The target is the GGDEF domain of the cyclic di-GMP phosphodiesterase NbdA from Pseudomonas aeruginosa.

Target sequence (residues cited without a prefix): KGLAVMFLDLDHFKRINDSLGHDSGDQLLKIVSERIRSVLRDSDVVARFAGDEFCVLADLTQDHEAHILSQRLMQKMKEPIALDGRTLVMTASVGVSLYPNDGEQCEELLKNAGLALHQSKACGRNNAQFFSR

Starting antibody Fv (heavy chain H: and light chain L:, each numbered sequentially): VH: QVQLVQSGAEVKKPGASVKVSCKGSGYTFTDYFMHWVRQAPGQRLEWIGEIYPREGNTRYNQKFKGRVTLTVDISASTAYMELSSLRSEDTAVYYCARESSRSPDSLIWGQGTLVTVSS VL: DVVMTQSPLSLPVTPGEPASISCRSSQSLVSSHGYNLLNWYLQKPGQSPQLLIYGASYRASGVPDRFSGSGSGTDFTLKISRVEAEDVGVYYCMQDLQLPYTFGQGTKVEIK

In silico complex, binder last:
Amino acid sequence: KGLAVMFLDLDHFKRINDSLGHDSGDQLLKIVSERIRSVLRDSDVVARFAGDEFCVLADLTQDHEAHILSQRLMQKMKEPIALDGRTLVMTASVGVSLYPNDGEQCEELLKNAGLALHQSKACGRNNAQFFSR
Amino acid sequence: QVQLVQSGAEVKKPGASVKVSCKGSGYTFTDYFMHWVRQAPGQRLEWIGEIYPREGNTRYNQKFKGRVTLTVDISASTAYMELSSLRSEDTAVYYCARESSRSPDSLIWGQGTLVTVSS
Amino acid sequence: DVVMTQSPLSLPVTPGEPASISCRSSQSLVSSHGYNLLNWYLQKPGQSPQLLIYGASYRASGVPDRFSGSGSGTDFTLKISRVEAEDVGVYYCMQDLQLPYTFGQGTKVEIK
């Protein structure tokens, strides 16, 4: 009945990517994409924006399910990544908007999820923020 | 109706391995995590690990990593837990439990499988 | 590992009376947005565990409203407003914030 729109941004990706060099950053983003999909259903949608930013659309039966999903997603993102003989640990910032309470149209939902993502970064990263008016 | 049916009781000697199966029915097997939890006699429940069937990815309680392997057969809607190098303290009832990534209200447990390790 | 501590470990009850079980975690179970990763289970004699409460206060489907959960952070409570004979068994709290997921010792509820 409801829908969550989630923006996810990798914390400090530029710094981590610079430390990896060359093509390893693309492999990292592929691993991240696979992790995001590993907590989603077939009906859910994930898309990559602007390199290190991802958008998730997930159907909800109750609004609090978005809190559970965001927590699962953040837990999954914290798992160590083995890449090029190194073990990397990174976190993500997440912004969430909920249909219909945070908007009834796509553009509004995306904007409000983006505002929540900005708030997540402003609050110290490595957290999920839900849009509030 | 959602059901998880586990394989029958096992008696094993120390050093052996056991593989417990958990067949799910009445739901989309690939949309739910499958957890494994055990309970030794008189002791608290202990989480072993989880597997997400769609991707096959696993997470383990570090206590068991190296001895436990979780797998799935999607075509049979069946999850497996294999525990190797068995010791007497591994004697327990082993449960599978499915869980949605966003709806814990959907949590269902199997009936349990007693594994006894004795010489 | 997050340590979960229940109190009491044994709780004899008289049918019709209220009952209360406490659970304390060694670290906060609250998410950045206020959701508590704390669940309550009941394991009736001879049965598999069944979920009663998730998110500290959300009642699972089919669970009678005499069961309620409360608390936040590190201190949580399960209450039964009027205990019935069918409520006997071992009650467990469980955290699913951090791996490994961990359970409390259990509280055995039995008729006096």

Every structure and every effect on binding described here comes from computation, and none has been measured.

What happens when H:Asn57Ser and L:His33Arg enter the starting design, our baseline? Together they are predicted to impair binding. L:Arg33 still lies against the target's His67 and Phe130, but trades a hydrogen bond to His67 for one to the Phe131 backbone. Position H:57 only grazes the target either way. Elsewhere H:Arg54 loses its bond to the Leu40 backbone, which may add to the cost.

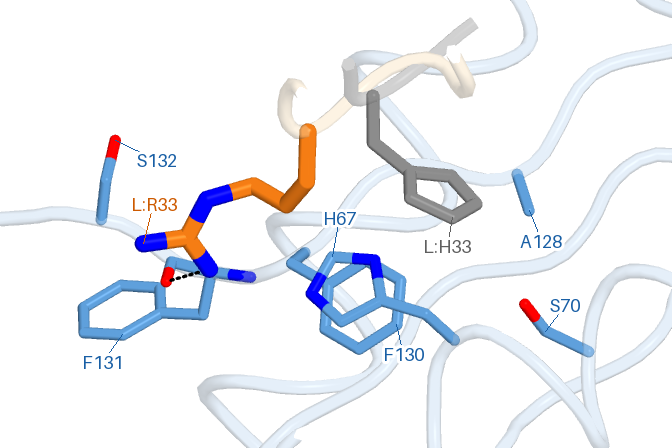
L:His33Arg near His67, Phe130 and Phe131, with the old side chain gray, the new one orange and target residues blue. Throughout, dashed lines are the polar contacts of just the one model drawn; the text follows the consensus of the predictions, so the two can differ.

How about H:Ser100Glu with L:His33Leu? Predicted binding is essentially unchanged, so the baseline stays. H:Glu100 turns a hydrogen bond with Arg41 into a salt bridge, while L:Leu33 rests on His67, Ala128 and Phe130 without the histidine's hydrogen bond. The salt bridge from H:Glu50 to Arg72 also disappears, so gains and losses may cancel.

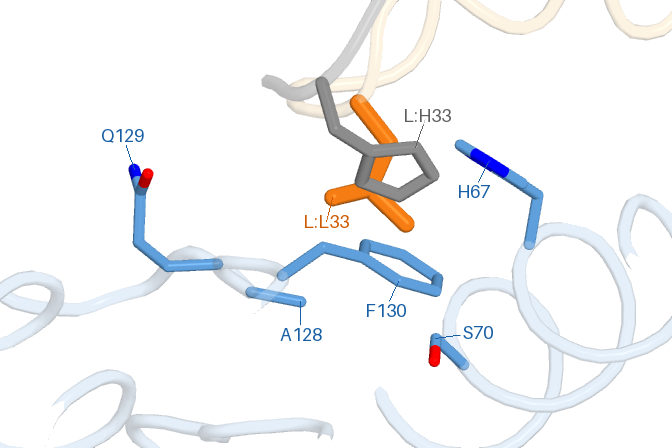
L:His33Leu beside the target's His67, Ala128 and Phe130.

What would you expect from H:Glu55Ser and L:Ser31Phe? This candidate is predicted to improve binding slightly, and it becomes the baseline. Where L:Ser31 only brushed Gln71, the phenylalanine ring covers Ser70, Gln71, Met74 and Ala128, plausibly burying nonpolar surface that serine cannot reach. H:Ser55 stays against Ser38 and adds a hydrogen bond to its backbone. Either substitution could account for the gain.

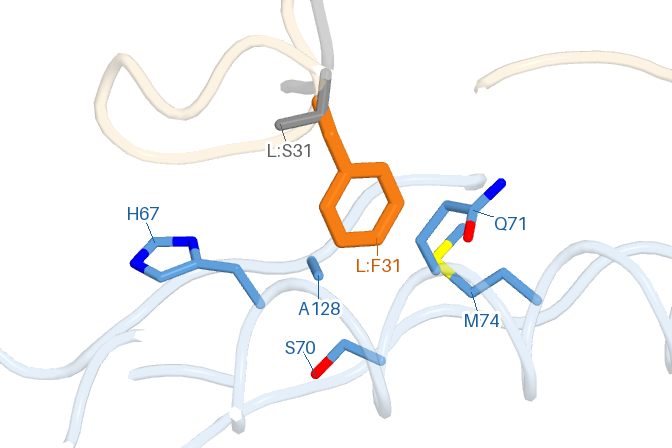
L:Ser31Phe with the target's Ser70, Gln71, Met74 and Ala128.

Where do H:Phe33Tyr, L:Phe31Asp and L:Gln98Glu take us? The trio is predicted to impair binding and is set aside. L:Asp31 hydrogen-bonds to His67 but abandons the patch around Met74, for which a short, charged side chain is probably a poor match. H:Tyr33 keeps contact with Arg72 but loses Val39, and L:Glu98 gives up a faint contact with Gln75.

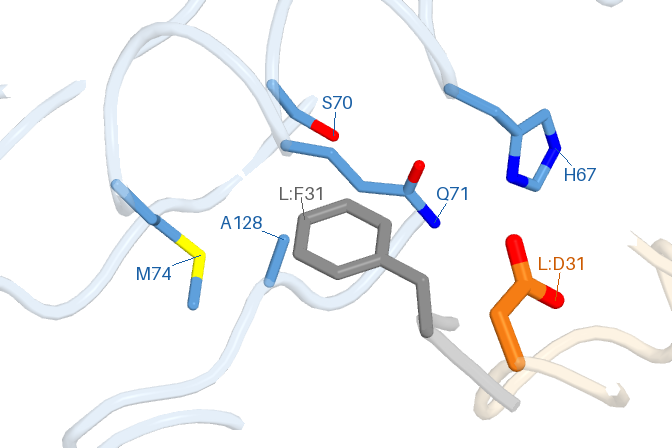
L:Phe31Asp among the target's His67, Gln71, Met74 and Ala128.

What if we combine H:Glu50Asp, H:Ser103Tyr and L:Leu97Ile? These substitutions are predicted to impair binding severely. In the baseline, H:Glu50 pairs with Arg72, H:Ser103 sits against Glu65, and the L:Leu97 backbone bonds to Gln71 and Gln75. The candidate cannot be placed reliably on the target, so there are no new contacts to explain the result. Crowding by the tyrosine near Glu65 is one guess.

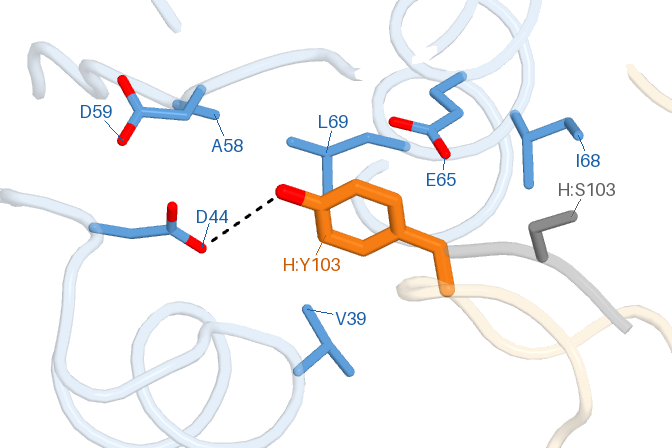
H:Ser103Tyr near the target's Glu65, Ile68 and Leu69, with the old binder superimposed on the new pose.

How does a candidate with H:Ser101Asp, L:Phe31Asp and L:Tyr58Phe fare? It is predicted to impair binding greatly, and its modelled position is uncertain. The baseline's H:Ser101 lies close to Val39, Ile68 and Leu69, where burying a charge could be costly even with Arg41 and Arg72 nearby. The ring at L:31 is also removed, as is the hydroxyl of L:Tyr58 beside His64, so the blame cannot be assigned.

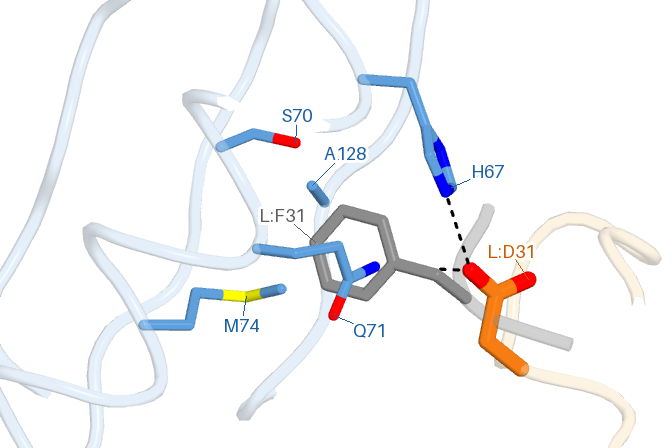
L:Phe31Asp next to the target's Ser70, Gln71, Met74 and Ala128.

What do two tyrosines, H:Arg102Tyr and L:His33Tyr, do? They are predicted to impair binding sharply. H:Arg102 had a salt bridge with Asp44 and a hydrogen bond to the Asp59 backbone, while L:His33 bonded to Gln129 and the Phe130 backbone. A rigid, neutral ring cannot supply arginine's charge or flexibility, but without a trustworthy model of this complex that explanation is tentative.

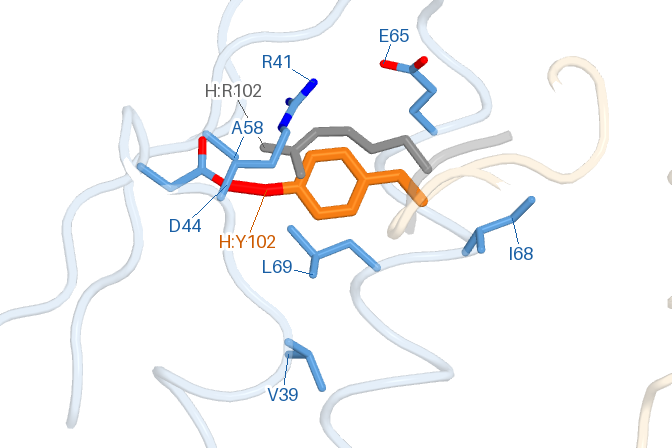
H:Arg102Tyr with the target's Arg41, Asp44, Glu65 and Leu69.

What is your guess for H:Glu50Asp, H:Tyr52Gln and L:His33Trp? This set is predicted to improve binding greatly, and all three substitutions join the baseline. The contacts do not readily explain why. H:Asp50 loses the salt bridge to Arg72, H:Gln52 leaves Val39 and Leu40 and bonds to the Ser38 backbone, and L:Trp33 retains only the packing against Phe130.

The benefit may lie in how the rest of the interface settles. H:Asp31 now bonds to the Asp42 backbone, H:Arg59 forms a salt bridge with Glu79, and H:Ser101 rests against Arg72.

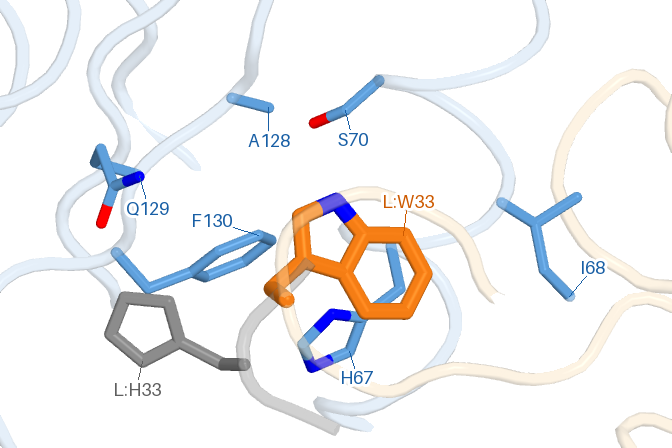
L:His33Trp beside the target's His67, Gln129 and Phe130.

Which way do H:Thr28Asn and L:Tyr58Ser move things? The pair is predicted to impair binding and is not kept. H:Asn28 turns a marginal contact with Asp42 into a hydrogen bond, but L:Ser58 no longer reaches His64, against which the tyrosine lay. H:Ser100 also loses its bond to Arg41. The new polar contact may be too little to repay these losses.

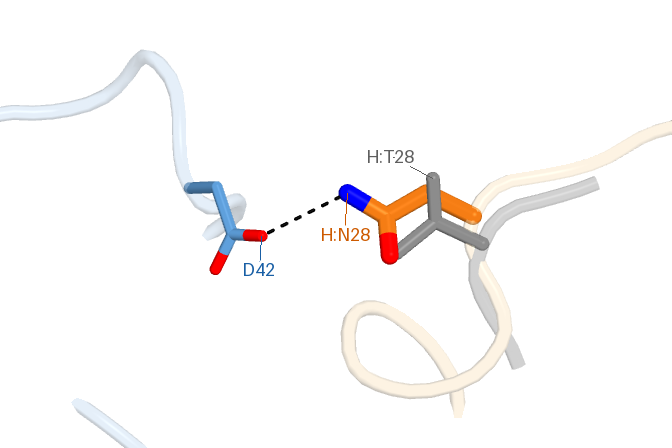
H:Thr28Asn next to the target's Asp42.

What follows from H:Arg102Ala together with L:Trp33Arg? Binding is predicted to stay about level, and the baseline holds. Alanine gives up the links to Asp44 and Asp59, and L:Arg33 leaves Phe130 to skim His67, Gln129 and Ser132. New contacts from H:Thr30 and H:Asp31 to Asp42 may compensate, though they hardly explain why so much can be shed. Arginine at H:102 appears dispensable, at least in this combination.

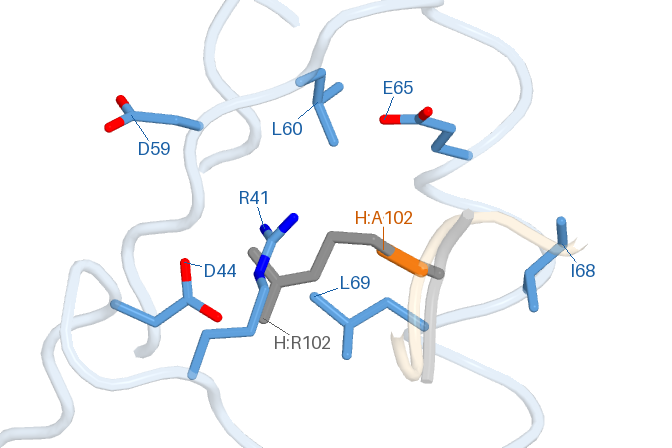
H:Arg102Ala with the target's Arg41, Asp44, Asp59 and Glu65.

What if L:Phe31Ser and L:Trp33His restore two starting residues? Doing so is predicted to impair binding, so the baseline keeps its phenylalanine and tryptophan. L:His33 engages more of the target than tryptophan did, bonding to Ser70 and the His67 backbone, but L:Ser31 withdraws from the Met74 patch. As with the aspartate candidates, this suggests that the ring at L:31 matters, although it is never changed alone.

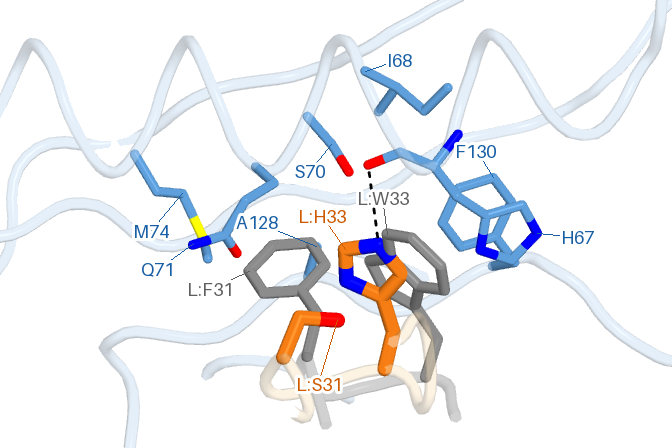
L:Trp33His and L:Phe31Ser among the target's His67, Ser70, Gln71, Met74 and Phe130.

How does the interface take H:Ser101Phe and L:Ser32Leu? They are predicted to impair binding severely, leaving no dependable picture of the complex. In the baseline, H:Ser101 bonds to the Val39 backbone while touching Val39 and Arg72, and L:Ser32 bonds to the Ala128 backbone. Both serines approach the target's main chain closely, so bulky nonpolar replacements may simply not fit.

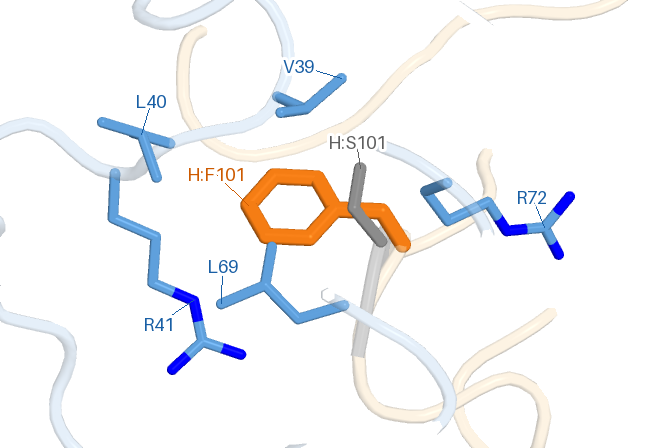
H:Ser101Phe near the target's Val39, Arg41, Leu69 and Arg72.

And what of H:Tyr32Asp, H:Ser100Tyr and H:Ser101Met? This candidate is predicted to impair binding by a wide margin. H:Tyr32 had only a glancing contact with Arg41, whereas the serines bonded to Arg41 and the Val39 backbone. No reliable arrangement emerges for the new side chains, so overcrowding of the heavy chain's third binding loop remains an inference.

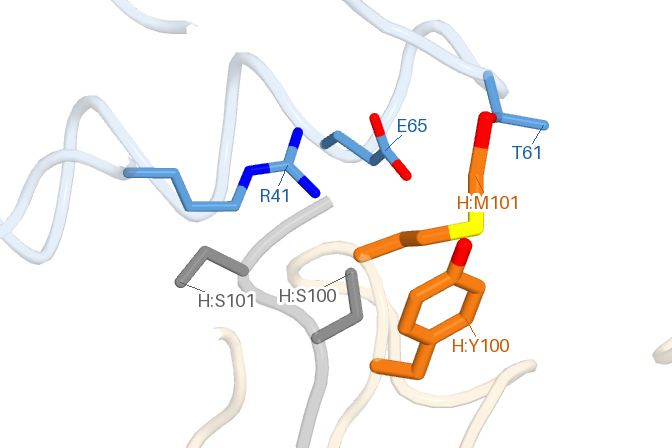
H:Ser101Met and H:Ser100Tyr near the target's Arg41, Thr61 and Glu65, with the old binder overlaid on the new pose.

What comes of L:Trp33Glu with L:Leu99Tyr? The combination is predicted to improve binding and becomes the baseline. L:Glu33 lies along His67, Gln129 and Phe130 and hydrogen-bonds to the Phe130 backbone, which tryptophan did not do. L:Tyr99 reaches Gln75, where leucine made no lasting contact. A hydrogen-bond acceptor beside the strand and a longer reach toward the helix could each help, despite the loss of the bond from H:Ser100 to Arg41.

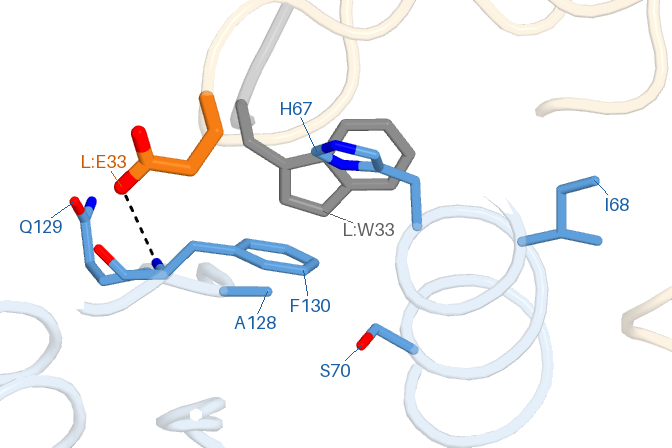
L:Trp33Glu beside the target's His67, Gln129 and Phe130.

How would you rank H:Gln52Tyr, H:Asn57Ser and H:Ser101Leu? Together they are predicted to impair binding greatly, and the baseline stands. H:Tyr52 regains its bond to the Leu40 backbone, and H:Ser57 bonds to Lys76. However, H:Leu101 loses the serine's bonds to the Val39 and Leu69 backbones, instead leaning on Arg41 and bonding through its own backbone to Arg72. H:Asp31 and H:Arg54 also lose bonds to the Asp42 and Arg37 backbones, suggesting that the larger residue displaces the heavy-chain loops.

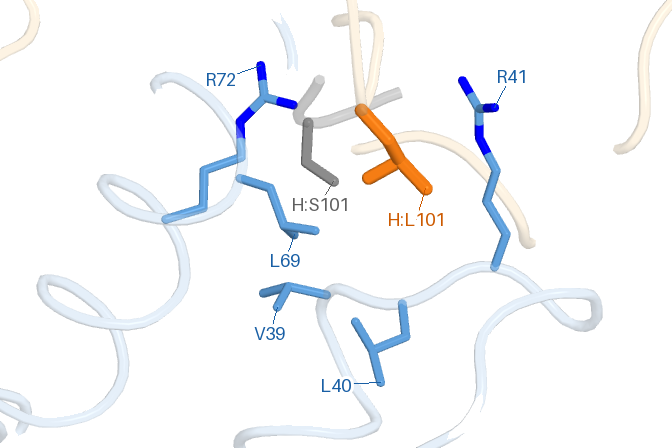
H:Ser101Leu with the target's Val39, Arg41, Leu69 and Arg72.

The best design of the series carries H:Glu50Asp, H:Tyr52Gln, H:Glu55Ser, L:Ser31Phe, L:His33Glu and L:Leu99Tyr. Together these are predicted to improve binding greatly over the start, and the interface is modelled with confidence.

Its sequence is: VH: QVQLVQSGAEVKKPGASVKVSCKGSGYTFTDYFMHWVRQAPGQRLEWIGDIQPRSGNTRYNQKFKGRVTLTVDISASTAYMELSSLRSEDTAVYYCARESSRSPDSLIWGQGTLVTVSS VL: DVVMTQSPLSLPVTPGEPASISCRSSQSLVFSEGYNLLNWYLQKPGQSPQLLIYGASYRASGVPDRFSGSGSGTDFTLKISRVEAEDVGVYYCMQDLQYPYTFGQGTKVEIK

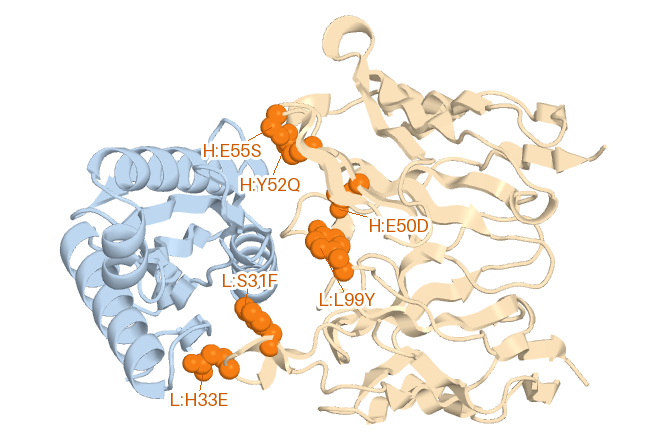
The whole final complex, with the target pale blue, the binder pale orange and side chains that differ from the start as orange spheres.

So what does this target want from a binder? On the light chain, the predictions favor an aromatic ring at L:31 over Ser70, Gln71, Met74 and Ala128, with a small polar residue at L:32 bonding to the Ala128 backbone. Position L:33 accepts varied chemistry, with glutamate against Phe130 in the best design. Tyrosines line the helix: L:Tyr54 and L:Tyr58 at His64, L:Tyr35 at His67 and Ile68, and L:Tyr99 at Gln75.

On the heavy chain, the predictions favor a small serine at H:101, tucked among Val39, Leu69 and Arg72. Complementary charges surround it, with H:Arg54 meeting Asp42, H:Arg59 meeting Glu79, and H:Glu99 joining L:Asp96 at Arg72. H:Arg102 pairs with Asp44, although that bridge, like the one from H:Glu50, can be lost in some combinations without a predicted penalty.

Because substitutions always come in groups, the warnings rest on patterns. The predictions argue against serine or aspartate at L:31, more tentatively against removing the ring at L:58 or placing tyrosine at H:100, H:102 or H:103, and most consistently against a bulky or charged side chain at H:101.